Nanobody variants against a Nitrosomonas calcium-binding repeat protein

The target was a hemolysin-type calcium-binding repeat-containing protein from Nitrosomonas, possibly a single domain of it. The site lay toward the C-terminal end of the sequence and combined helices, strands and loops. The binder was a nanobody (VHH).

Target sequence: MSISIDDESTGQDDFIGDDNNDHFHAGDGDNTLTGGGGDDGLDGGAGNDVLTGDLGNDVLIGGEGNDNLNGGDGDDHLDGGEGDDVLIGDLGDDVLHAGGGNDDLTGGAGNDQFSFYAAGNFTVQDFDASADLLVFESDSTGIDSLEKLLSEISSFEDTSEGVVVHFVNDVASITLIGIQSNDLSADMVGFS

Starting nanobody: QVQLVESGGGLVQPGGSLRLSCAASGRNVNKRSMNWVRQPPGKGLEWVSGIRKNGNHTVYADSVEGRFTIIRDNDKKMVYLQMTSLKTEDTAVYYCAKDVPLVNLYTGGFDSEGQGTQVTVSS

In silico complex, binder last:
């Protein structure tokens, strides 16, 4: 069953899905979307939205604005979009696309991918060196290999909280909480 | 502490194949990323490939991607490099190495500990 909600006003809307595969497009405004069970698609649109996938393998798109995305249980796909977003994969093998802006990413349990396609300052709160992957999206970043990645890095900065990987021309930074530069190995990065 | 012994090198014609072996010993060998690096004649060390401790992710230098495959067997404490479609520029002494941080590839400051195994690709 496919459900679409479009709010042409700037008002706030809530939508709570059932156990079926649902699709929401909230439009403008600060909205709250909950998928429920099933494999759901949630699109916050513009505004500062709160998206929760709950059970199932969900797709969450924050859109414009400062969004809060939680995949829940299952193997989820989260895209923060533009703005300063918070992405939480929670349980399962999740893919977190940071988007632009200053984003805060938590993979949770499982084998998670933190995928970067836009300029911004990103914080990965719980990178698991044995399970997780930093992924650079080749078409948008031009980074299609380890050699290209290394040429785009301007420095590694070890802090008391973790390593900050700085990119040339200050276009981006990636902070990995709990990881120092000597713990970040070549096999922890990938390219898509 | 990890001890690494490379073997399997030899003389091969261009287009040929070889499989290199790295026997690893030590208490924490299965808890380490493992890598192959090589030293071509008259040049410094070049990183070739890496593999996560559980084997779930591999990464390759551009020059070998599609031709080389890194494999690990944690039960036997072995790491292999399956090389195919070999070229004369693959001629080098090949070493296995534990943990190669990305920052060390960035600075060029990494080393090898074993004796290595010679691969010569020559018509």
């Amino acid at each position: 069953m496919s459900i679409s909600i479009d709010d042409e006003s700037t008002g706030q809307d809530d939508f709570i899905g059932d156990d079926n595969n649902d699709h929401f497009h909230a439009g403008d405004g600060d909205n709250t979307l909950t998928g429920g069970g099933g494999d759901d698609g949630l699109d916050g649109g513009a505004g500062n939205d709160v998206l929760t996938g709950d059970l199932g393998n969900d797709v969450l798109i924050g859109g414009e604005g400062n969004d809060n995305l939680n995949g829940g249980d299952g193997d989820d796909h989260l895209d923060g979009g533009e703005g300063d977003d918070v992405l939480i994969g929670d349980l399962g093998d999740d893919v977190l696309h940071a988007g632009g802006g200053n984003d805060d990413l938590t993979g949770g349990a499982g084998n998670d991918q933190f995928s970067f396609y836009a300029a911004g300052n990103f914080t990965v709160q719980d990178f698991d060196a044995s399970a997780d992957l930093l992924v650079f999206e080749s078409d948008s970043t031009g980074i299609d290999s380890l050699e290209k990645l290394l040429s785009e890095i301007s420095s590694f900065e070890d802090t008391s909280e973790g390593v900050v990987v700085h990119f040339v021309n200050d276009v981006a930074s990636i902070t990995l909480i709990g990881i120092q530069s000597n713990d970040l190995s070549a096999d922890m990065v990938g390219f898509s | 502490q990890v001890q690494l012994v490379e073997s399997g090198g030899g003389l091969v014609q261009p287009g040929g194949s070889l499989r290199l072996s790295c026997a690893a010993s030590g208490r924490n060998v299965n808890k380490r990323s493992m890598n192959w690096v090589r030293q071509p004649p008259g040049k410094g060390l070049e990183w070739v490939s890496g593999i996560r401790k559980n084997g779930n992710h591999t990464v390759y230098a551009d020059s070998v991607e599609g031709r080389f495959t890194i494999i690990r067997d944690n039960d036997k404490k072995m790491v292999y490099l399956q090389m195919t479609s070999l070229k004369t520029e693959d001629t080098a002494v090949y070493y296995c190495a534990k943990d190669v941080p990305l920052v060390n590839l960035y600075t060029g400051g990494f080393d090898s500990e074993g004796q290595g195994t010679q691969v010569t690709v020559s018509s």

Residues are numbered sequentially along each chain, without an antibody numbering scheme. The site included a hydrophobic patch formed by target L146, L150, I153, F156, L184 and A186, and a more polar region around target S130, D132 and D187. All structures and effects described here were computed, and none was confirmed by experiment. Each variant was made from the working design, meaning the best-ranked design up to that point.

1. Y106W replaced a binder tyrosine that lay against target I153 and F156 and hydrogen-bonded to the backbone of I153 and S154. The result was a predicted gain, and the variant became the working design. W106 kept the bond to I153 and spread across target L150, I153, S154, S155 and F156, while binder V59 reached target L146. The broader indole ring probably covered enough extra surface to outweigh the lost S154 bond.

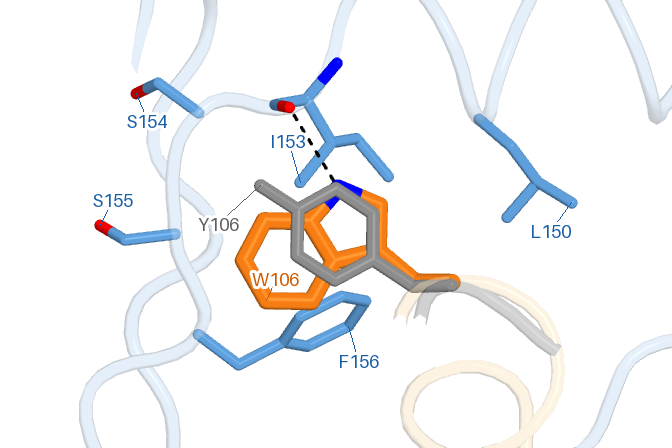
Y106W, with the old side chain in gray, the new one in orange, and target L150, I153, S154, S155 and F156 in blue. In every panel, a dashed line is a polar contact in that particular model; the text goes by what most predictions agree on, which may be fewer bonds.

2. V100T and P101L changed a valine that grazed target S185 and A186 and a proline that rested on target N182. The predicted effect was strongly negative, and neither was kept. The variant could not be placed reliably on the target. A polar group at position 100 or the loss of proline's rigidity may have unsettled the binder loop.

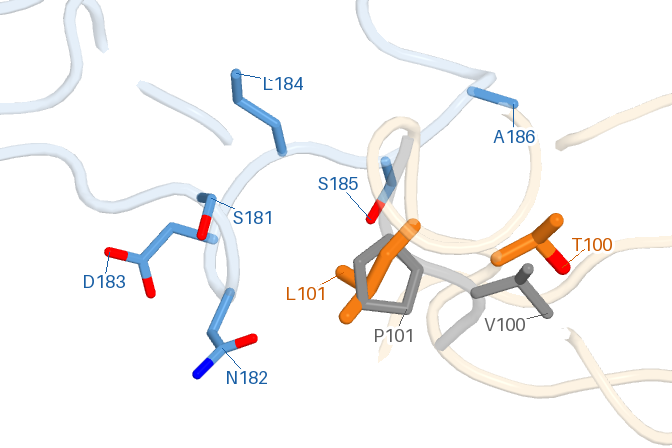
V100T and P101L beside the target stretch from S181 to A186.

3. L102S was paired with V103I. L102 had contacted target L150, F156, L184 and A186, sharing a main-chain hydrogen bond with L184, and V103 had touched target F156 and S181. A large predicted loss left the working design unchanged. No dependable binding arrangement emerged. Small, polar serine would cover the hydrophobic patch poorly, although the added bulk at position 103 may also have contributed.

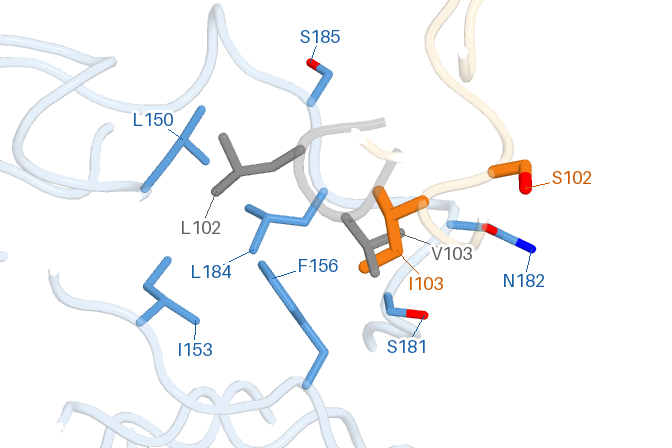
L102S and V103I overlaid on the earlier design's pose, near target L150, F156, S181 and L184.

4. K53H and V100I altered a lysine lying against target S130 and the valine at the edge of target S185 and A186. The predicted effect was positive, and both were carried forward. H53 stayed against S130 and added a hydrogen bond to its backbone, while I100 remained peripheral. Binder L102 also gained contact with target S185, and W106 bonded to the backbone of target L150. The histidine bond or a better-seated loop could explain the gain, but the substitutions were not tested separately.

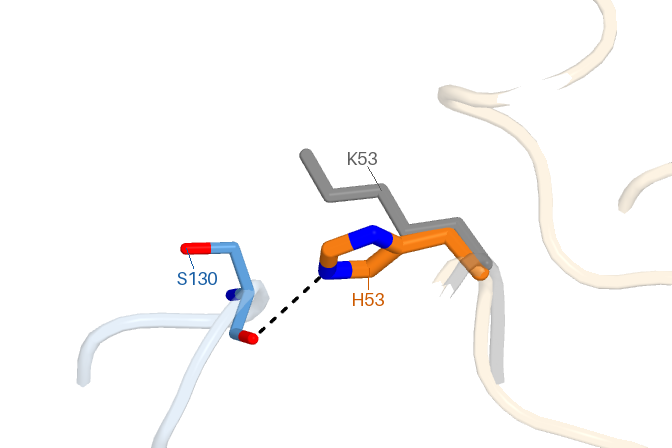
K53H next to target S130.

5. I100N and L102M replaced the isoleucine skimming target S185 and A186 and the leucine set among target L150, F156 and L184 to A186. The pair brought a large predicted loss and was dropped. The nanobody's placement became uncertain. Asparagine's polarity may have disturbed the loop, and flexible methionine may have fitted the patch less well than branched leucine.

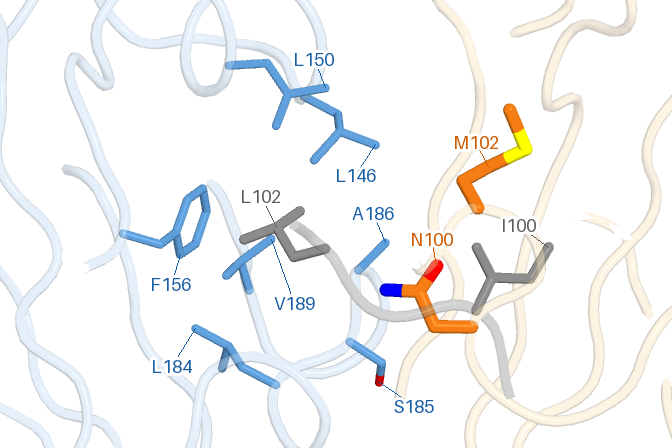
I100N and L102M superimposed on the earlier design's pose, with target L150, F156 and L184 to A186.

6. W106V exchanged the tryptophan that covered target L150 and I153 to F156 and bonded to the backbone of L150 and I153. The predicted effect was negative, so W106 stayed. Valine reached only L150 and F156 and made neither hydrogen bond. Hydrophobic character alone was apparently insufficient without the ring's reach and hydrogen-bond donor.

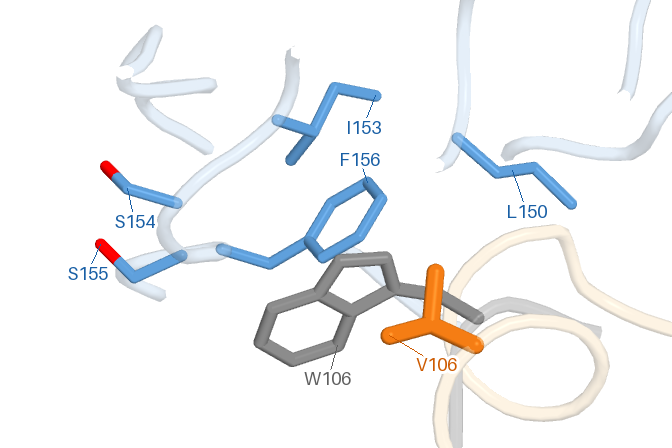
W106V against target L150 and I153 to F156.

7. R52Y and N54Y both introduced tyrosine. In the working design, R52 bonded to the backbone of target A129, A131 and D132, touched M188, and held D187 through a salt bridge and a bond from its own backbone. N54 only brushed target S130. The predicted loss was large, and the variant was set aside. It had no trustworthy pose, plausibly because tyrosine could not reproduce arginine's charge and multiple donors, though N54Y may have shared the blame.

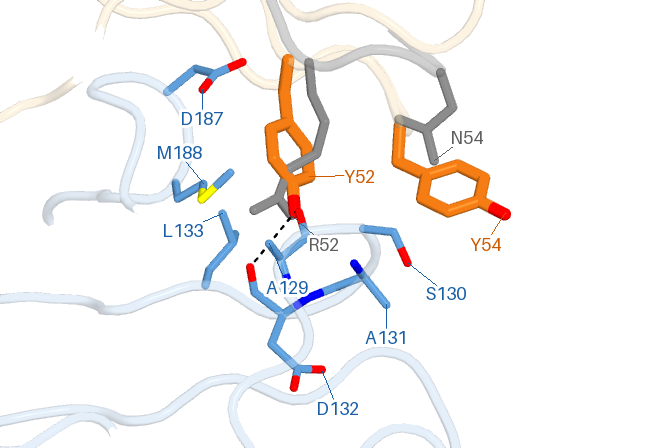
R52Y and N54Y near target A129 to L133, D187 and M188.

8. L105I and T107N changed a leucine in marginal contact with target L146, L150 and A186 and a threonine with no consistent target partner. This gave a predicted gain, and both entered the working design. I105 settled against L150, while N107 still made no lasting contact. Isoleucine's different branching may have suited the patch, but an indirect contribution from N107 could not be excluded.

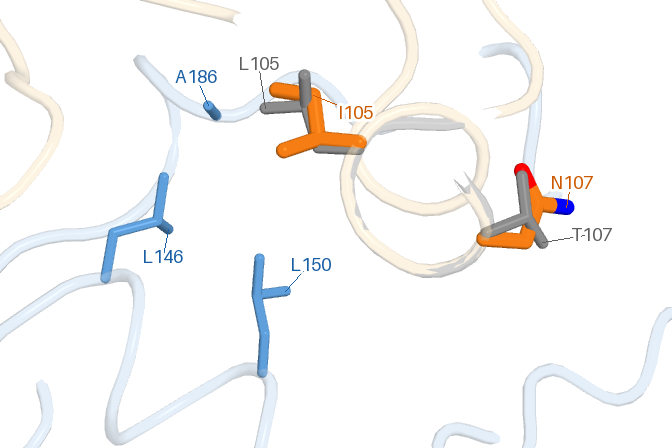
L105I and T107N with target L146, L150 and A186.

9. G50D and P101V replaced a glycine that scarcely reached target D187 and the proline on target N182. The predicted effect was negative, and both were discarded. D50 touched A186 and D187 and bonded to their backbone, and V101 contacted N182, L184 and S185. Binder R52 gained a salt bridge and a hydrogen bond with target D187 but lost its bond to A129. Binder H53 lost its bond to target S130, and H57 its packing against target V189. These losses, with repulsion between D50 and D187, may have outweighed the added contacts, as might the removal of proline.

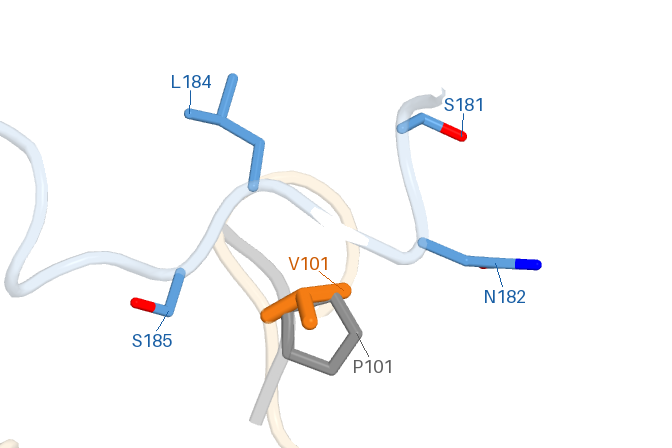
P101V beside target S181, N182, L184 and S185.

10. R52Y was combined with H57G. R52 had bonded to target A129, D132 and D187 and touched M188, while H57 had lain against target L133, D187 and V189 and bonded to the V189 backbone. A large predicted loss followed, and the working design stood. Y52 retained only contact with D187, and G57 had no stable partner. Binder H53 lost its bond to target S130, and V59 its contact with target D187. Together the substitutions appeared to dismantle much of the polar side of the interface.

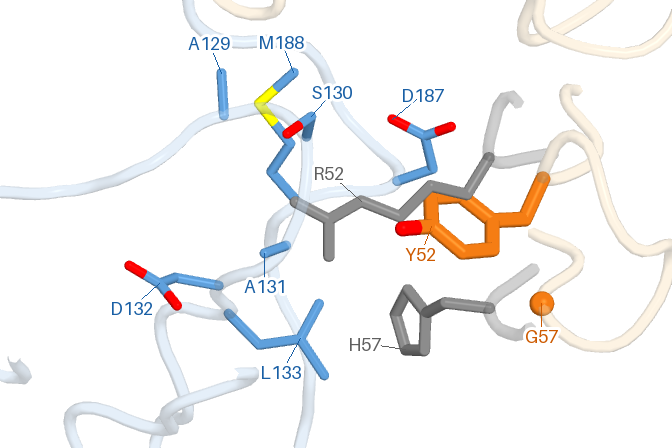
R52Y and H57G with target A129 to L133, D187 and M188.

11. G50A and V103A put alanine in place of the glycine near target D187 and the valine touching target F156 and S181. The predicted effect was about neutral, and neither was adopted. A50 only grazed A186 and D187, and A103 kept F156 but not S181. At target D187, binder R52 traded its backbone bond for a salt bridge and V59 lost contact, while binder L102 reached target L146. These small shifts may have offset one another.

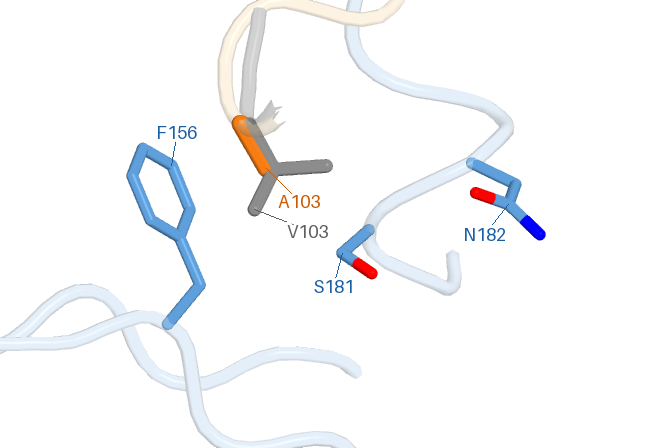
V103A near target F156, S181 and N182.

12. I105V and W106V shortened the isoleucine on target L150 and the tryptophan spanning target L150 and I153 to F156. The predicted effect was strongly negative, and the pair was rejected. Both valines touched only L150, and the tryptophan's hydrogen bonds disappeared. Binder V59 also lost target L146, and V103 lost target S181. The loss exceeded that of W106V in an earlier working design, suggesting that trimming both neighbors loosened the wider patch.

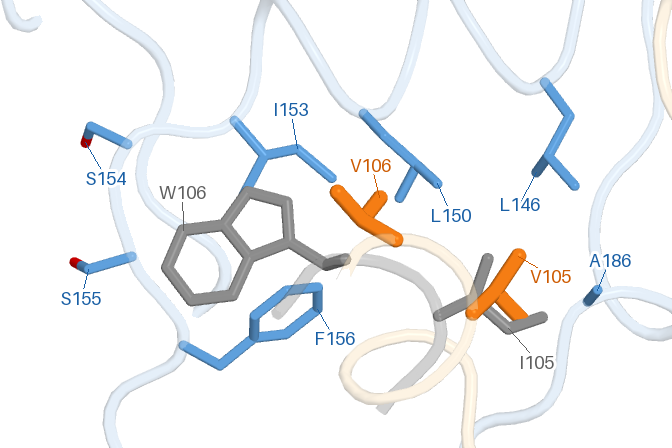
I105V and W106V with target L146, L150, I153 to F156 and A186.

13. I100N, this time alone, replaced the isoleucine that lightly brushed target S185 and A186. It produced a large predicted loss, so I100 was retained. N100 brushed the same residues, and the contacts therefore did not explain the result. A hydrophobic side chain here may have supported the binder's own loop, which would also fit the losses in variants 2 and 5.

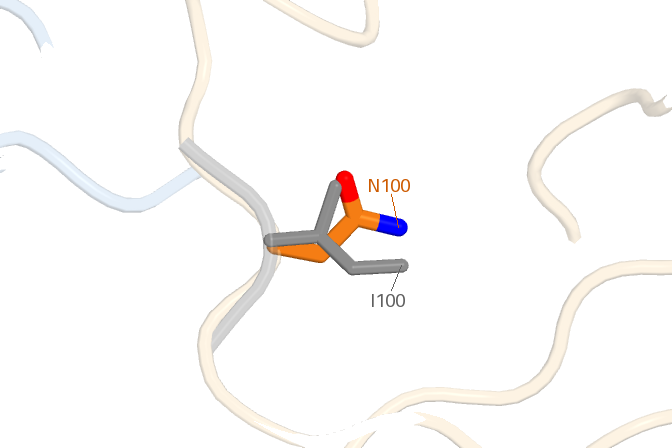
I100N, with no target residue near enough to be drawn.

14. N104A removed an amide that had no persistent contact with the target. The prediction was essentially unchanged, and N104 remained. Alanine likewise found no target partner, although binder H57 lost its packing against target V189. The side chain at position 104 seemed to contribute little.

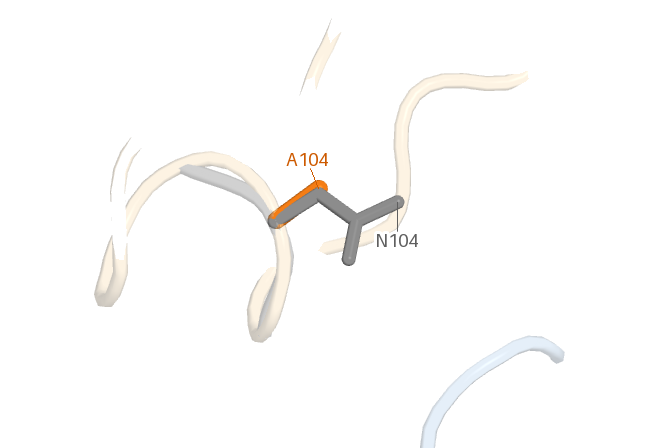
N104A, with no target residue within drawing range.

15. L102Y replaced the leucine that nestled among target L150, F156, L184, S185 and A186 and shared a backbone bond with L184. The predicted loss was large, and leucine stayed. No reliable complex was obtained. The bulky, hydroxyl-bearing ring probably did not fit, and a need for leucine's particular shape would also agree with the serine and methionine variants.

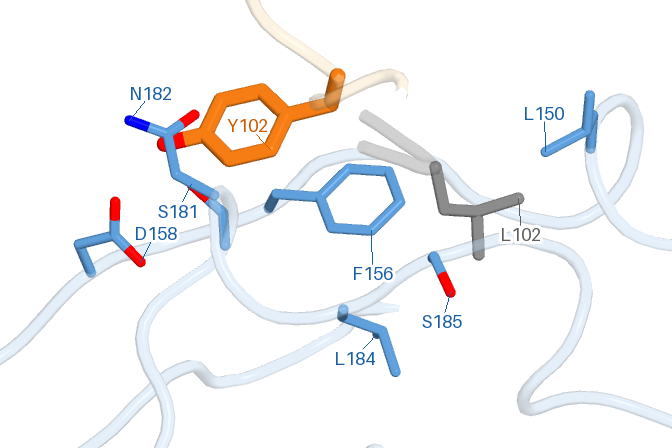
L102Y laid over the earlier design's pose, among target L150, F156, L184 and S185.

The best design overall was variant 8, which carried K53H, V100I, L105I, Y106W and T107N. It showed a large predicted gain over the start, and its interface was modelled with confidence.

Final nanobody: QVQLVESGGGLVQPGGSLRLSCAASGRNVNKRSMNWVRQPPGKGLEWVSGIRHNGNHTVYADSVEGRFTIIRDNDKKMVYLQMTSLKTEDTAVYYCAKDIPLVNIWNGGFDSEGQGTQVTVSS

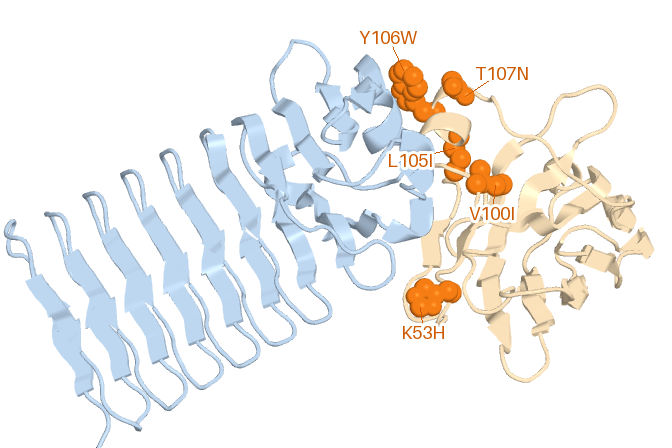
The whole final complex, with the target in pale blue, the binder in pale orange, and side chains that differ from the start as orange spheres.

On the target's hydrophobic patch, the predictions favored leucine at binder position 102, against target L150, F156 and L184, and tryptophan at 106, combining broad coverage with hydrogen bonds to the target backbone. They also favored a hydrophobic residue at 100 despite its slight contact. Proline at 101 and isoleucine at 105 were supported only by paired substitutions. Binder W47 and V59 covered target L146 and A186 but were never varied.

On the polar side, the predictions favored hydrogen-bonding side chains, again on paired evidence: binder R52 for the backbone of target A129 and D132, H53 for that of S130, and H57 for that of V189. Alanine was tolerated at binder positions 50, 103 and 104. The predictions argued against a polar residue at 100, tyrosine at 102 and a small side chain at 106, and less directly against replacing R52 or placing an acidic group beside target D187.